Client: The target is a polymer-forming cytoskeletal protein, or possibly one domain of it, and the site is a patch made mostly of loops.

Target sequence: MNTIIINGQRFNTSGNNISVTNNQVIVDGKVVQGNLSGIVEVKFEGDLASLKCNGSATVNGNVFGSVNAGGSVDCGDVGKNIDAGGSVTCGFVGGNIDAGGSVRYKK

Starting nanobody: EVQLVESGGGLVKPGGSLRLSCAASGFFFSINFMFWFRQAPGKEREFVSAINRSGSGLYADSVKGRFTISRDNAKNSLYLQMNSLRAEDTAVYYCVTFLNWGGKNGDYWGQGTLVTVSS

Computed backbone of the complex, before any changes:
């Protein structure tokens, strides 16, 4: 079970493919939260298959696929790529890191 | 250079089992995530399972509880144990990894091994 925290509000989900758009949270292709507004900050607890987010993302866990974020990324290991508009703090990344800011690796 | 060679595919009846293997070479196998994908005739490639460097696995919903991914880092080998096989599991199964170091950059796919589940 994964926990998604959006602007301080907690949601539990069994899904692993996460997309956060301008106003929606989509899990495994299904909208689970609509009517988002303002600054969207997304935090995850658990392992994900993939993550796409217009803002910044923090993942307390691993992402087996790719991470795409408009802002900064803080995560564990990533199996494929990270594409971030800001800085990246991560574990091991199998593919590419494309960061607008600095890249720091966790121990 | 990078080689991913799948084996273990074949014809099996519904409810049966198969174990797929992937022999890997040309990169540091033990630190990379490894993946199984499959492609049924006329369908797009789909994710089946992945395993991180510590041995934790992730599974597509359609295979959870029936398939088990594993790796043997001493043998540079990836495995997929497939139990309770169904007709919809019929596909070519691919061993996959993503690399960006040691002069290697990109998606690396094996040639595939065919699994047919039929009466």
């Amino acid at each position: 079970m994964n926990t998604i925290i959006i602007n301080g509000q907690r949601f539990n989900t069994s899904g692993n493919n996460i997309s956060v758009t301008n106003n929606q949270v989509i899990v495994d292709g299904k909208v689970v939260q609509g009517n988002l507004s303002g600054i969207v900050e997304v935090k995850f607890e658990g392992d994900l298959a993939s993550l796409k987010c217009n803002g910044s993302a923090t993942v307390n866990g691993n992402v087996f696929g790719s991470v795409n974020a408009g802002g900064s990324v803080d995560c564990g290991d990533v199996g494929k790529n990270i594409d971030a508009g800001g800085s990246v703090t991560c574990g091991f990344v199998g593919g590419n890191i494309d960061a607008g800011g600095s890249v720091r690796y966790k121990k | 250079e990078v080689q991913l060679v799948e084996s273990g595919g074949g014809l099996v009846k519904p409810g049966g089992s198969l174990r797929l293997s992937c022999a890997a070479s040309g990169f540091f196998f033990s630190i990379n995530f490894m993946f199984w994908f499959r492609q049924a005739p006329g369908k797009e490639r789909e994710f089946v399972s992945a395993i991180n460097r510590s041995g934790s696995g992730l599974y597509a919903d359609s295979v959870k509880g029936r398939f088990t991914i594993s790796r043997d880092n001493a043998k540079n080998s990836l495995y997929l144990q497939m139990n309770s096989l169904r007709a919809e599991d019929t596909a070519v199964y691919y061993c996959v990894t993503f690399l960006n170091w040691g002069g290697k950059n990109g998606d690396y796919w094996g040639q595939g091994t065919l699994v047919t589940v039929s009466s």

How do the two meet?

Consultant: All structures and binding effects here are computed predictions, with no laboratory measurement behind them. Numbering runs sequentially along each chain and follows no antibody scheme.

The binder's Phe33, Phe35, Ala50, Asn52 and Leu58 gather around target Phe64. Binder Arg53 forms a salt bridge with target Asp77 and joins Ile31 against target Phe92. From CDR3, Phe98 rests on target Lys80, while Asn100 hydrogen-bonds to the target's Gly94 to Asn96 stretch.

Client: What does F28T+N52T+G57T do?

Consultant: It ranks better than the start and becomes the best design so far. Binder position 28, in CDR1, has no lasting contact either way. In CDR2, Thr52 lies against target Phe64 as asparagine did, and position 57 still only grazes it. Binder Asp61 is no longer near target Asp28, which may ease repulsion, but no single swap can take the credit.

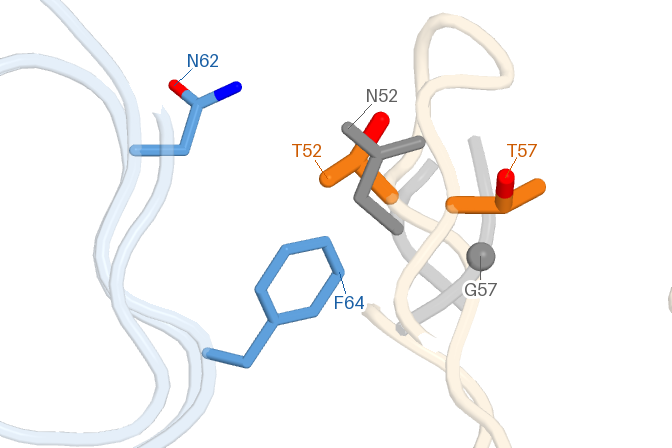
N52T and G57T near target Asn62 and Phe64, with old side chains gray, new ones orange and target residues blue. The close-ups each come from a single predicted structure, whose polar contacts are dashed; the text goes by what most predictions agree on, which may be fewer bonds.

Client: And A50F+T57I+F98Q on top of that?

Consultant: This variant ranks far worse and is dropped. It has no reliable placement on the target, so only the old contacts offer clues. Phenylalanine may be too bulky where binder Ala50 meets target Phe64, and glutamine removes the ring that lay along target Lys80.

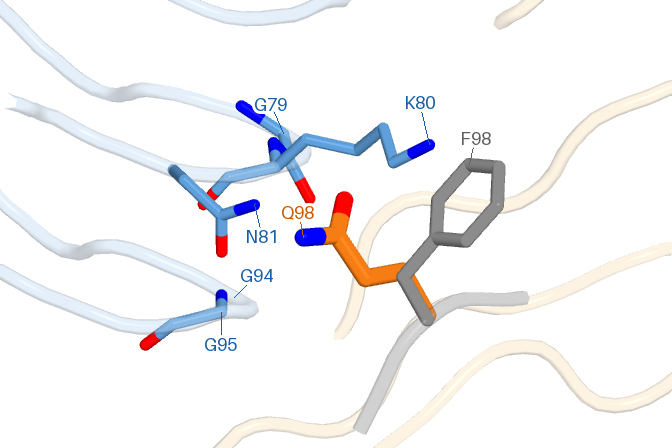
F98Q, laid onto the earlier design's pose, near target Gly79, Lys80 and Asn81.

Client: What about T57V alone?

Consultant: The ranking is essentially unchanged, so Thr57 stays. Threonine and valine are similar in shape, and both merely brush target Phe64, suggesting that the hydroxyl contributes little here.

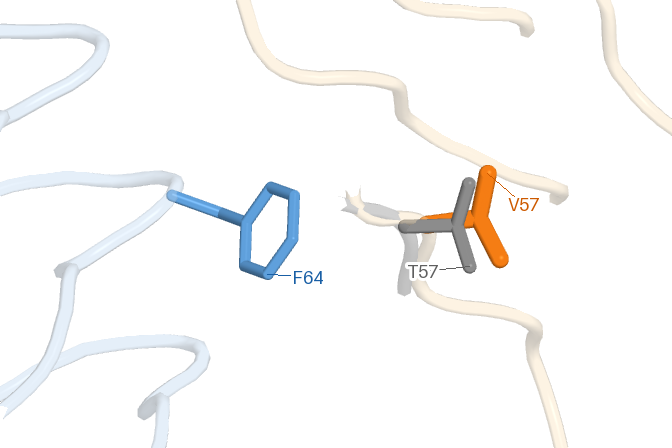
T57V beside target Phe64.

Client: How does A50V+R53K fare?

Consultant: It is expected to be a far weaker binder and is set aside. No trustworthy pose emerges. Branched valine could crowd target Phe64. Lysine keeps the positive charge but lacks arginine's flat, wide tip, which may matter for reaching target Asp77 and Phe92 together. Either swap could be responsible.

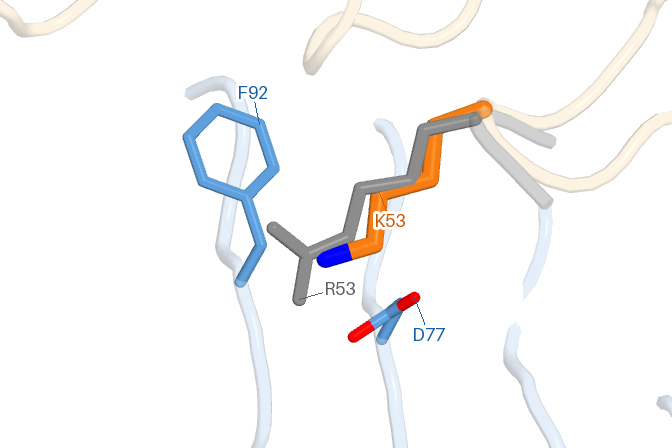
R53K with target Asp77 and Phe92.

Client: What if T52N restores the starting residue?

Consultant: The modelled interaction gets stronger, and this is now the best design so far. Where threonine leaned on target Phe64, asparagine's amide hydrogen-bonds to target Asp77, the partner of binder Arg53. Binder Phe33 also gains contact with target Phe92. The first variant's gain therefore probably came from its other swaps.

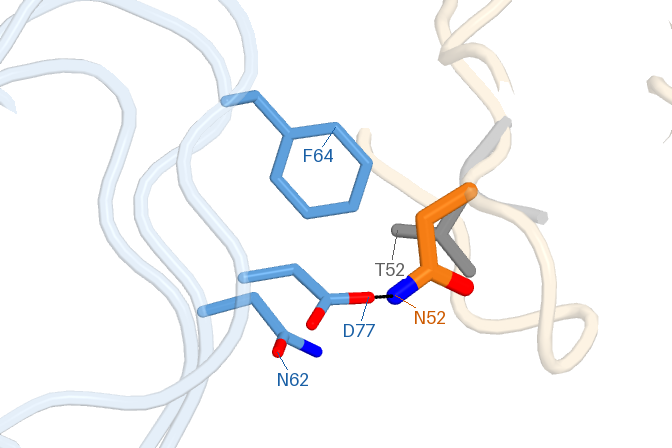
T52N among target Asn62, Phe64 and Asp77.

Client: What happens with N32K in CDR1?

Consultant: That swap is expected to reduce affinity, so Asn32 stays. Asparagine sits against target Phe92, whereas lysine hydrogen-bonds to the backbone of target Gly94. Binder Asp107 gains a salt bridge with target Lys80, but binder Asn100 loses its backbone bond to Gly94, and binder Phe33 leaves Phe92. The new polar contacts apparently fail to repay those losses.

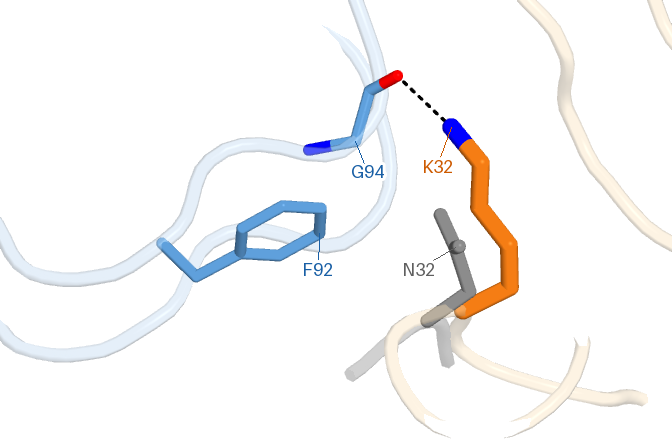
N32K with target Phe92 and Gly94.

Client: And L99V+K104R+N105S in CDR3?

Consultant: It ranks about the same and is not carried forward. Binder position 99 still skims target Gly94, and position 104 makes no stable contact. Ser105 adds a hydrogen bond to target Asn96 without evident benefit, perhaps because it only replaces bonds to water.

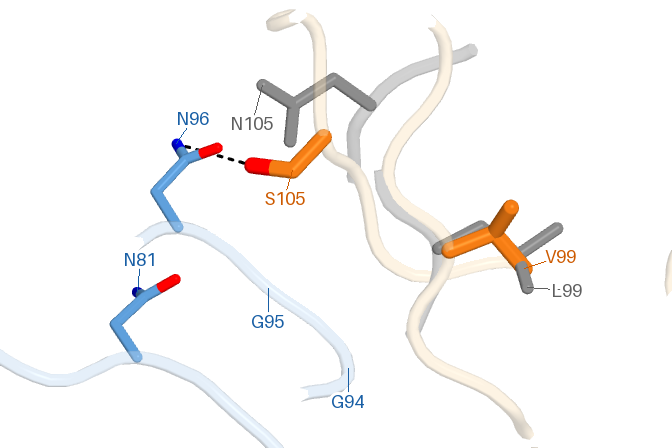
N105S and L99V near target Asn81, Gly94, Gly95 and Asn96.

Client: Where does S30R+N52T land?

Consultant: It ranks worse, and neither swap is kept. Binder position 30 has no steady partner with either residue. Thr52 exchanges the hydrogen bond to target Asp77 for contact with target Phe64, and binder Phe33 loses target Phe92, making N52T the likelier cause.

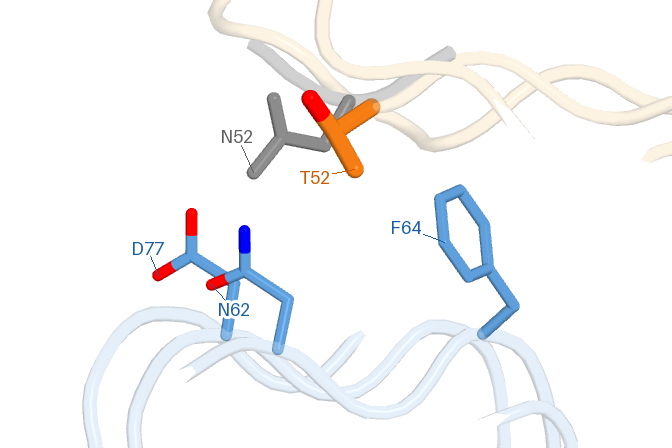
N52T near target Asn62, Phe64 and Asp77.

Client: What does S30Y do?

Consultant: Predicted affinity holds about level, and Ser30 remains. Neither serine nor tyrosine engages the target from this CDR1 position, so the ring seems to have nothing to lie against.

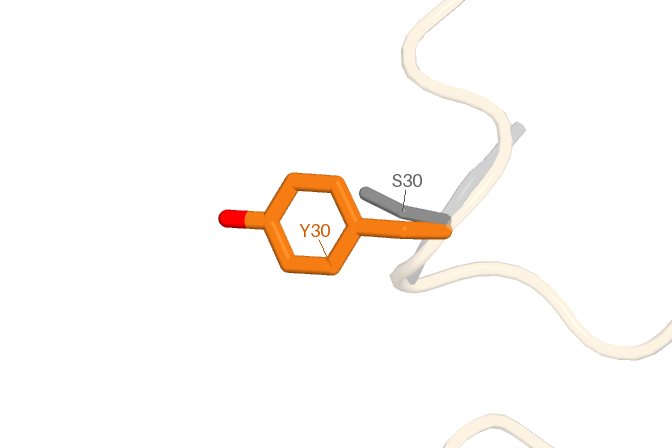
S30Y, with no target residue close enough to draw.

Client: How about R53T?

Consultant: The modelled interaction gets far weaker, so Arg53 is retained. With this swap alone, the binder can no longer be placed with confidence. Short, neutral threonine cannot form the salt bridge to target Asp77 and probably cannot cover target Phe92 either.

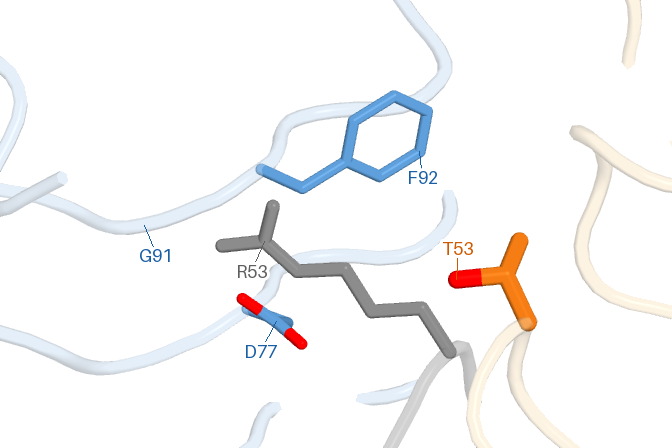
R53T with target Asp77, Gly91 and Phe92.

Client: What comes of N32Y?

Consultant: It is expected to enhance affinity and becomes the best design so far. Tyrosine keeps the contact with target Phe92 and extends to Gly94, plausibly because a broad ring fits well against glycine's exposed backbone. Binder Phe98 picks up target Asn81 and binder Asp107 pairs with target Lys80, although binder Phe33 loses its touch on Phe92.

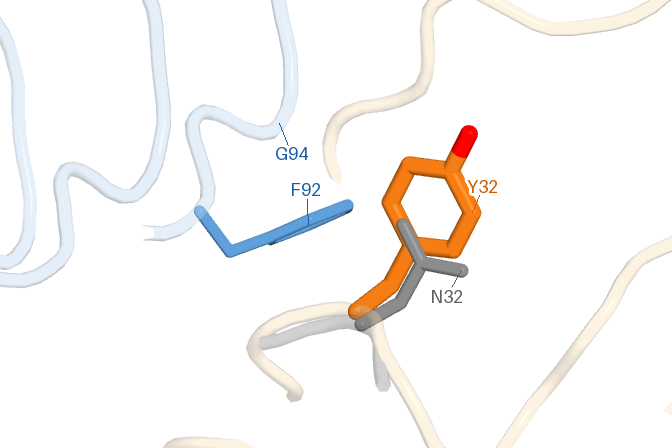
N32Y beside target Phe92 and Gly94.

Client: And F33I+A50L?

Consultant: That variant ranks far worse and is discarded, with no dependable pose to inspect. Binder Phe33 spans target Phe64, Asp77, Val78 and Gly79, a surface that isoleucine probably cannot cover. Leucine may also overfill alanine's place beside Phe64. The two effects cannot be separated.

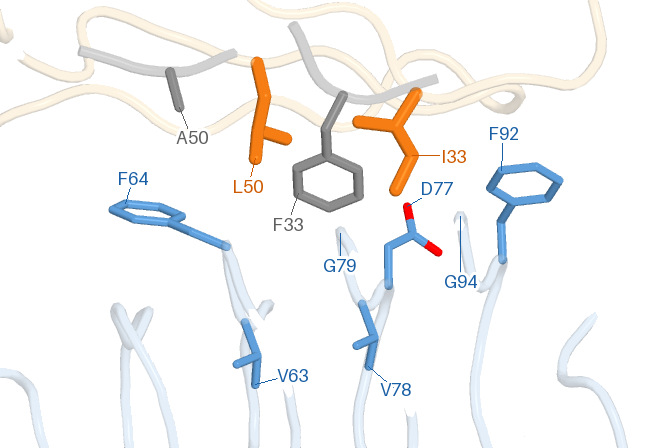
F33I and A50L near target Phe64, Asp77, Val78 and Gly79.

Client: What is the result of Y32Q+F35V+A50M?

Consultant: It is expected to reduce affinity sharply, so none of it is kept. The binding arrangement becomes uncertain. The binder gives up one ring on target Phe92 and Gly94 and another at the edge of Phe64, while long methionine replaces Ala50. Any of these could contribute.

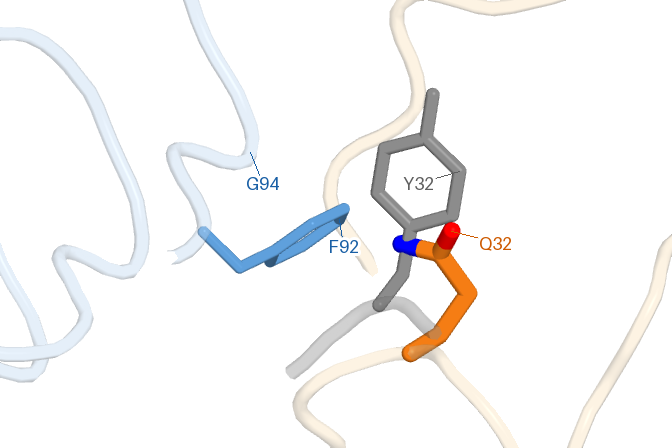
Y32Q with target Phe92 and Gly94.

Client: How does R53S+D107P compare?

Consultant: It is expected to be a much weaker binder and is rejected. No convincing complex is predicted. The swaps remove the binder's salt bridges to target Asp77 and Lys80, and proline may distort CDR3. Given R53T, losing arginine could be enough, so the cost of D107P is unknown.

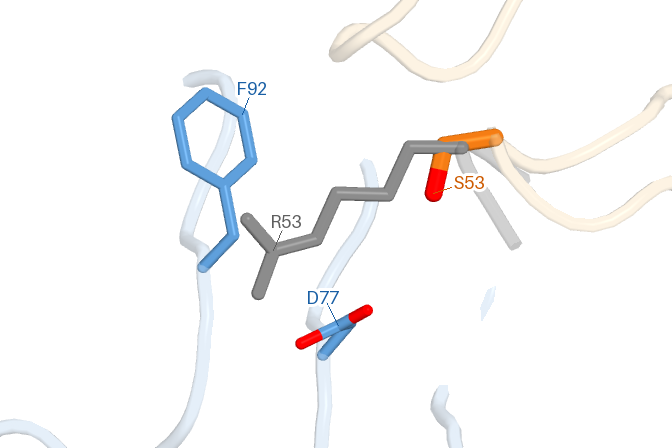
R53S near target Asp77 and Phe92.

Client: What about N52T alone, now that Tyr32 is present?

Consultant: The modelled interaction gets weaker, and Asn52 stays. Threonine again settles against target Phe64 and gives up the hydrogen bond to target Asp77. With no accompanying swap, this supports the idea that the amide's bond is worth more here than threonine's packing.

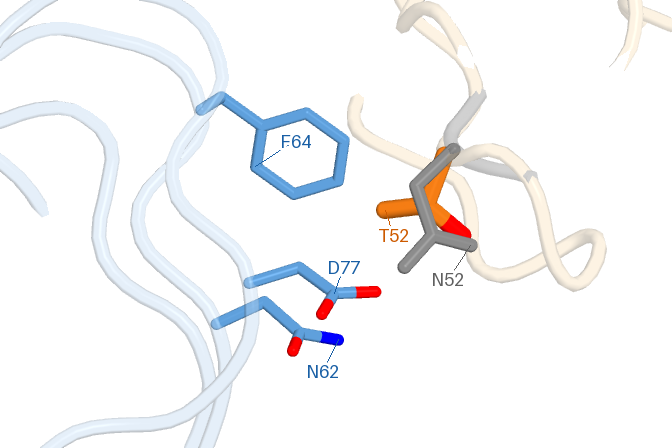
N52T among target Asn62, Phe64 and Asp77.

Client: And T57M+W101E?

Consultant: This variant ranks better, and both swaps are kept. The contacts do not explain why. Binder Thr57 grazes target Asp47 and Phe64, while methionine grazes only Phe64. Position 101 in CDR3 has no stable contact before or after, and binder Phe98 loses target Asn81.

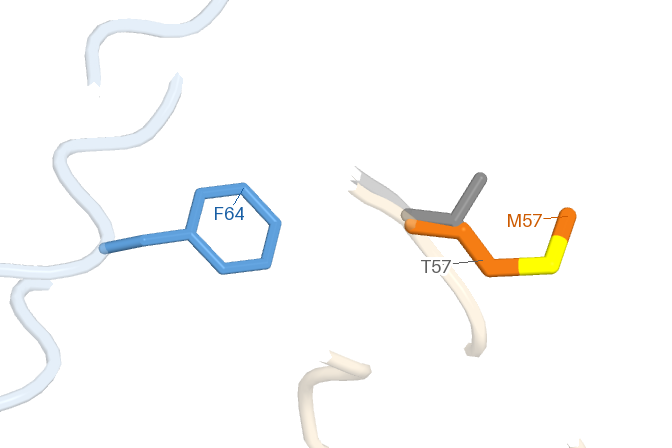
T57M beside target Phe64.

Client: Which design is best overall?

Consultant: That one, which differs from the start by F28T+N32Y+G57M+W101E. It ranks far better than the start, and its predicted interface is moderately confident.

Final sequence: EVQLVESGGGLVKPGGSLRLSCAASGFTFSIYFMFWFRQAPGKEREFVSAINRSGSMLYADSVKGRFTISRDNAKNSLYLQMNSLRAEDTAVYYCVTFLNEGGKNGDYWGQGTLVTVSS

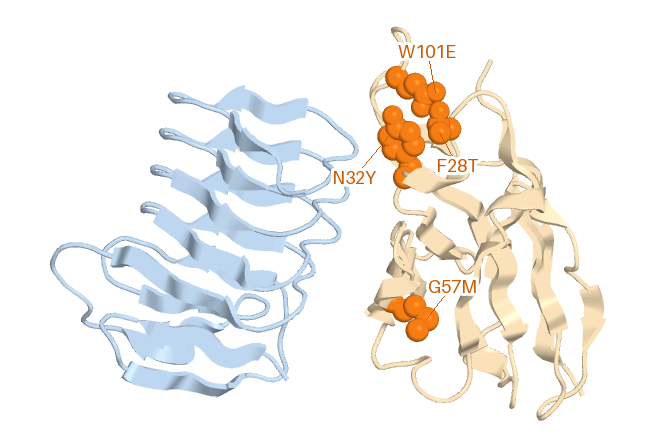
The whole final complex, with the target pale blue, the binder pale orange and side chains that differ from the start as orange spheres.

Client: So what does this target want from a binder?

Consultant: The predictions favor a hydrophobic cradle for target Phe64, built from binder Phe33, Phe35, Leu58 and a small Ala50. At target Asp77, they favor a salt bridge from Arg53 and a hydrogen bond from Asn52. Target Phe92 is covered by binder Ile31, Arg53 and an aromatic Tyr32, which also reaches target Gly94. In CDR3, Phe98 and Asp107 meet target Lys80, and Asn100 holds the Gly94 to Asn96 stretch, though no variant isolates their contributions.

They argue against shortening binder Arg53, and against threonine at 52 or lysine at 32. Every variant that enlarges Ala50 or removes a ring at 33, 35 or 98 ranks far worse, but those changes always come together, so the blame is unresolved. The swaps at 30, 99, 104 and 105 make little predicted difference, while Thr28, Met57 and Glu101 come from better-ranked combinations without a clear contact to explain them.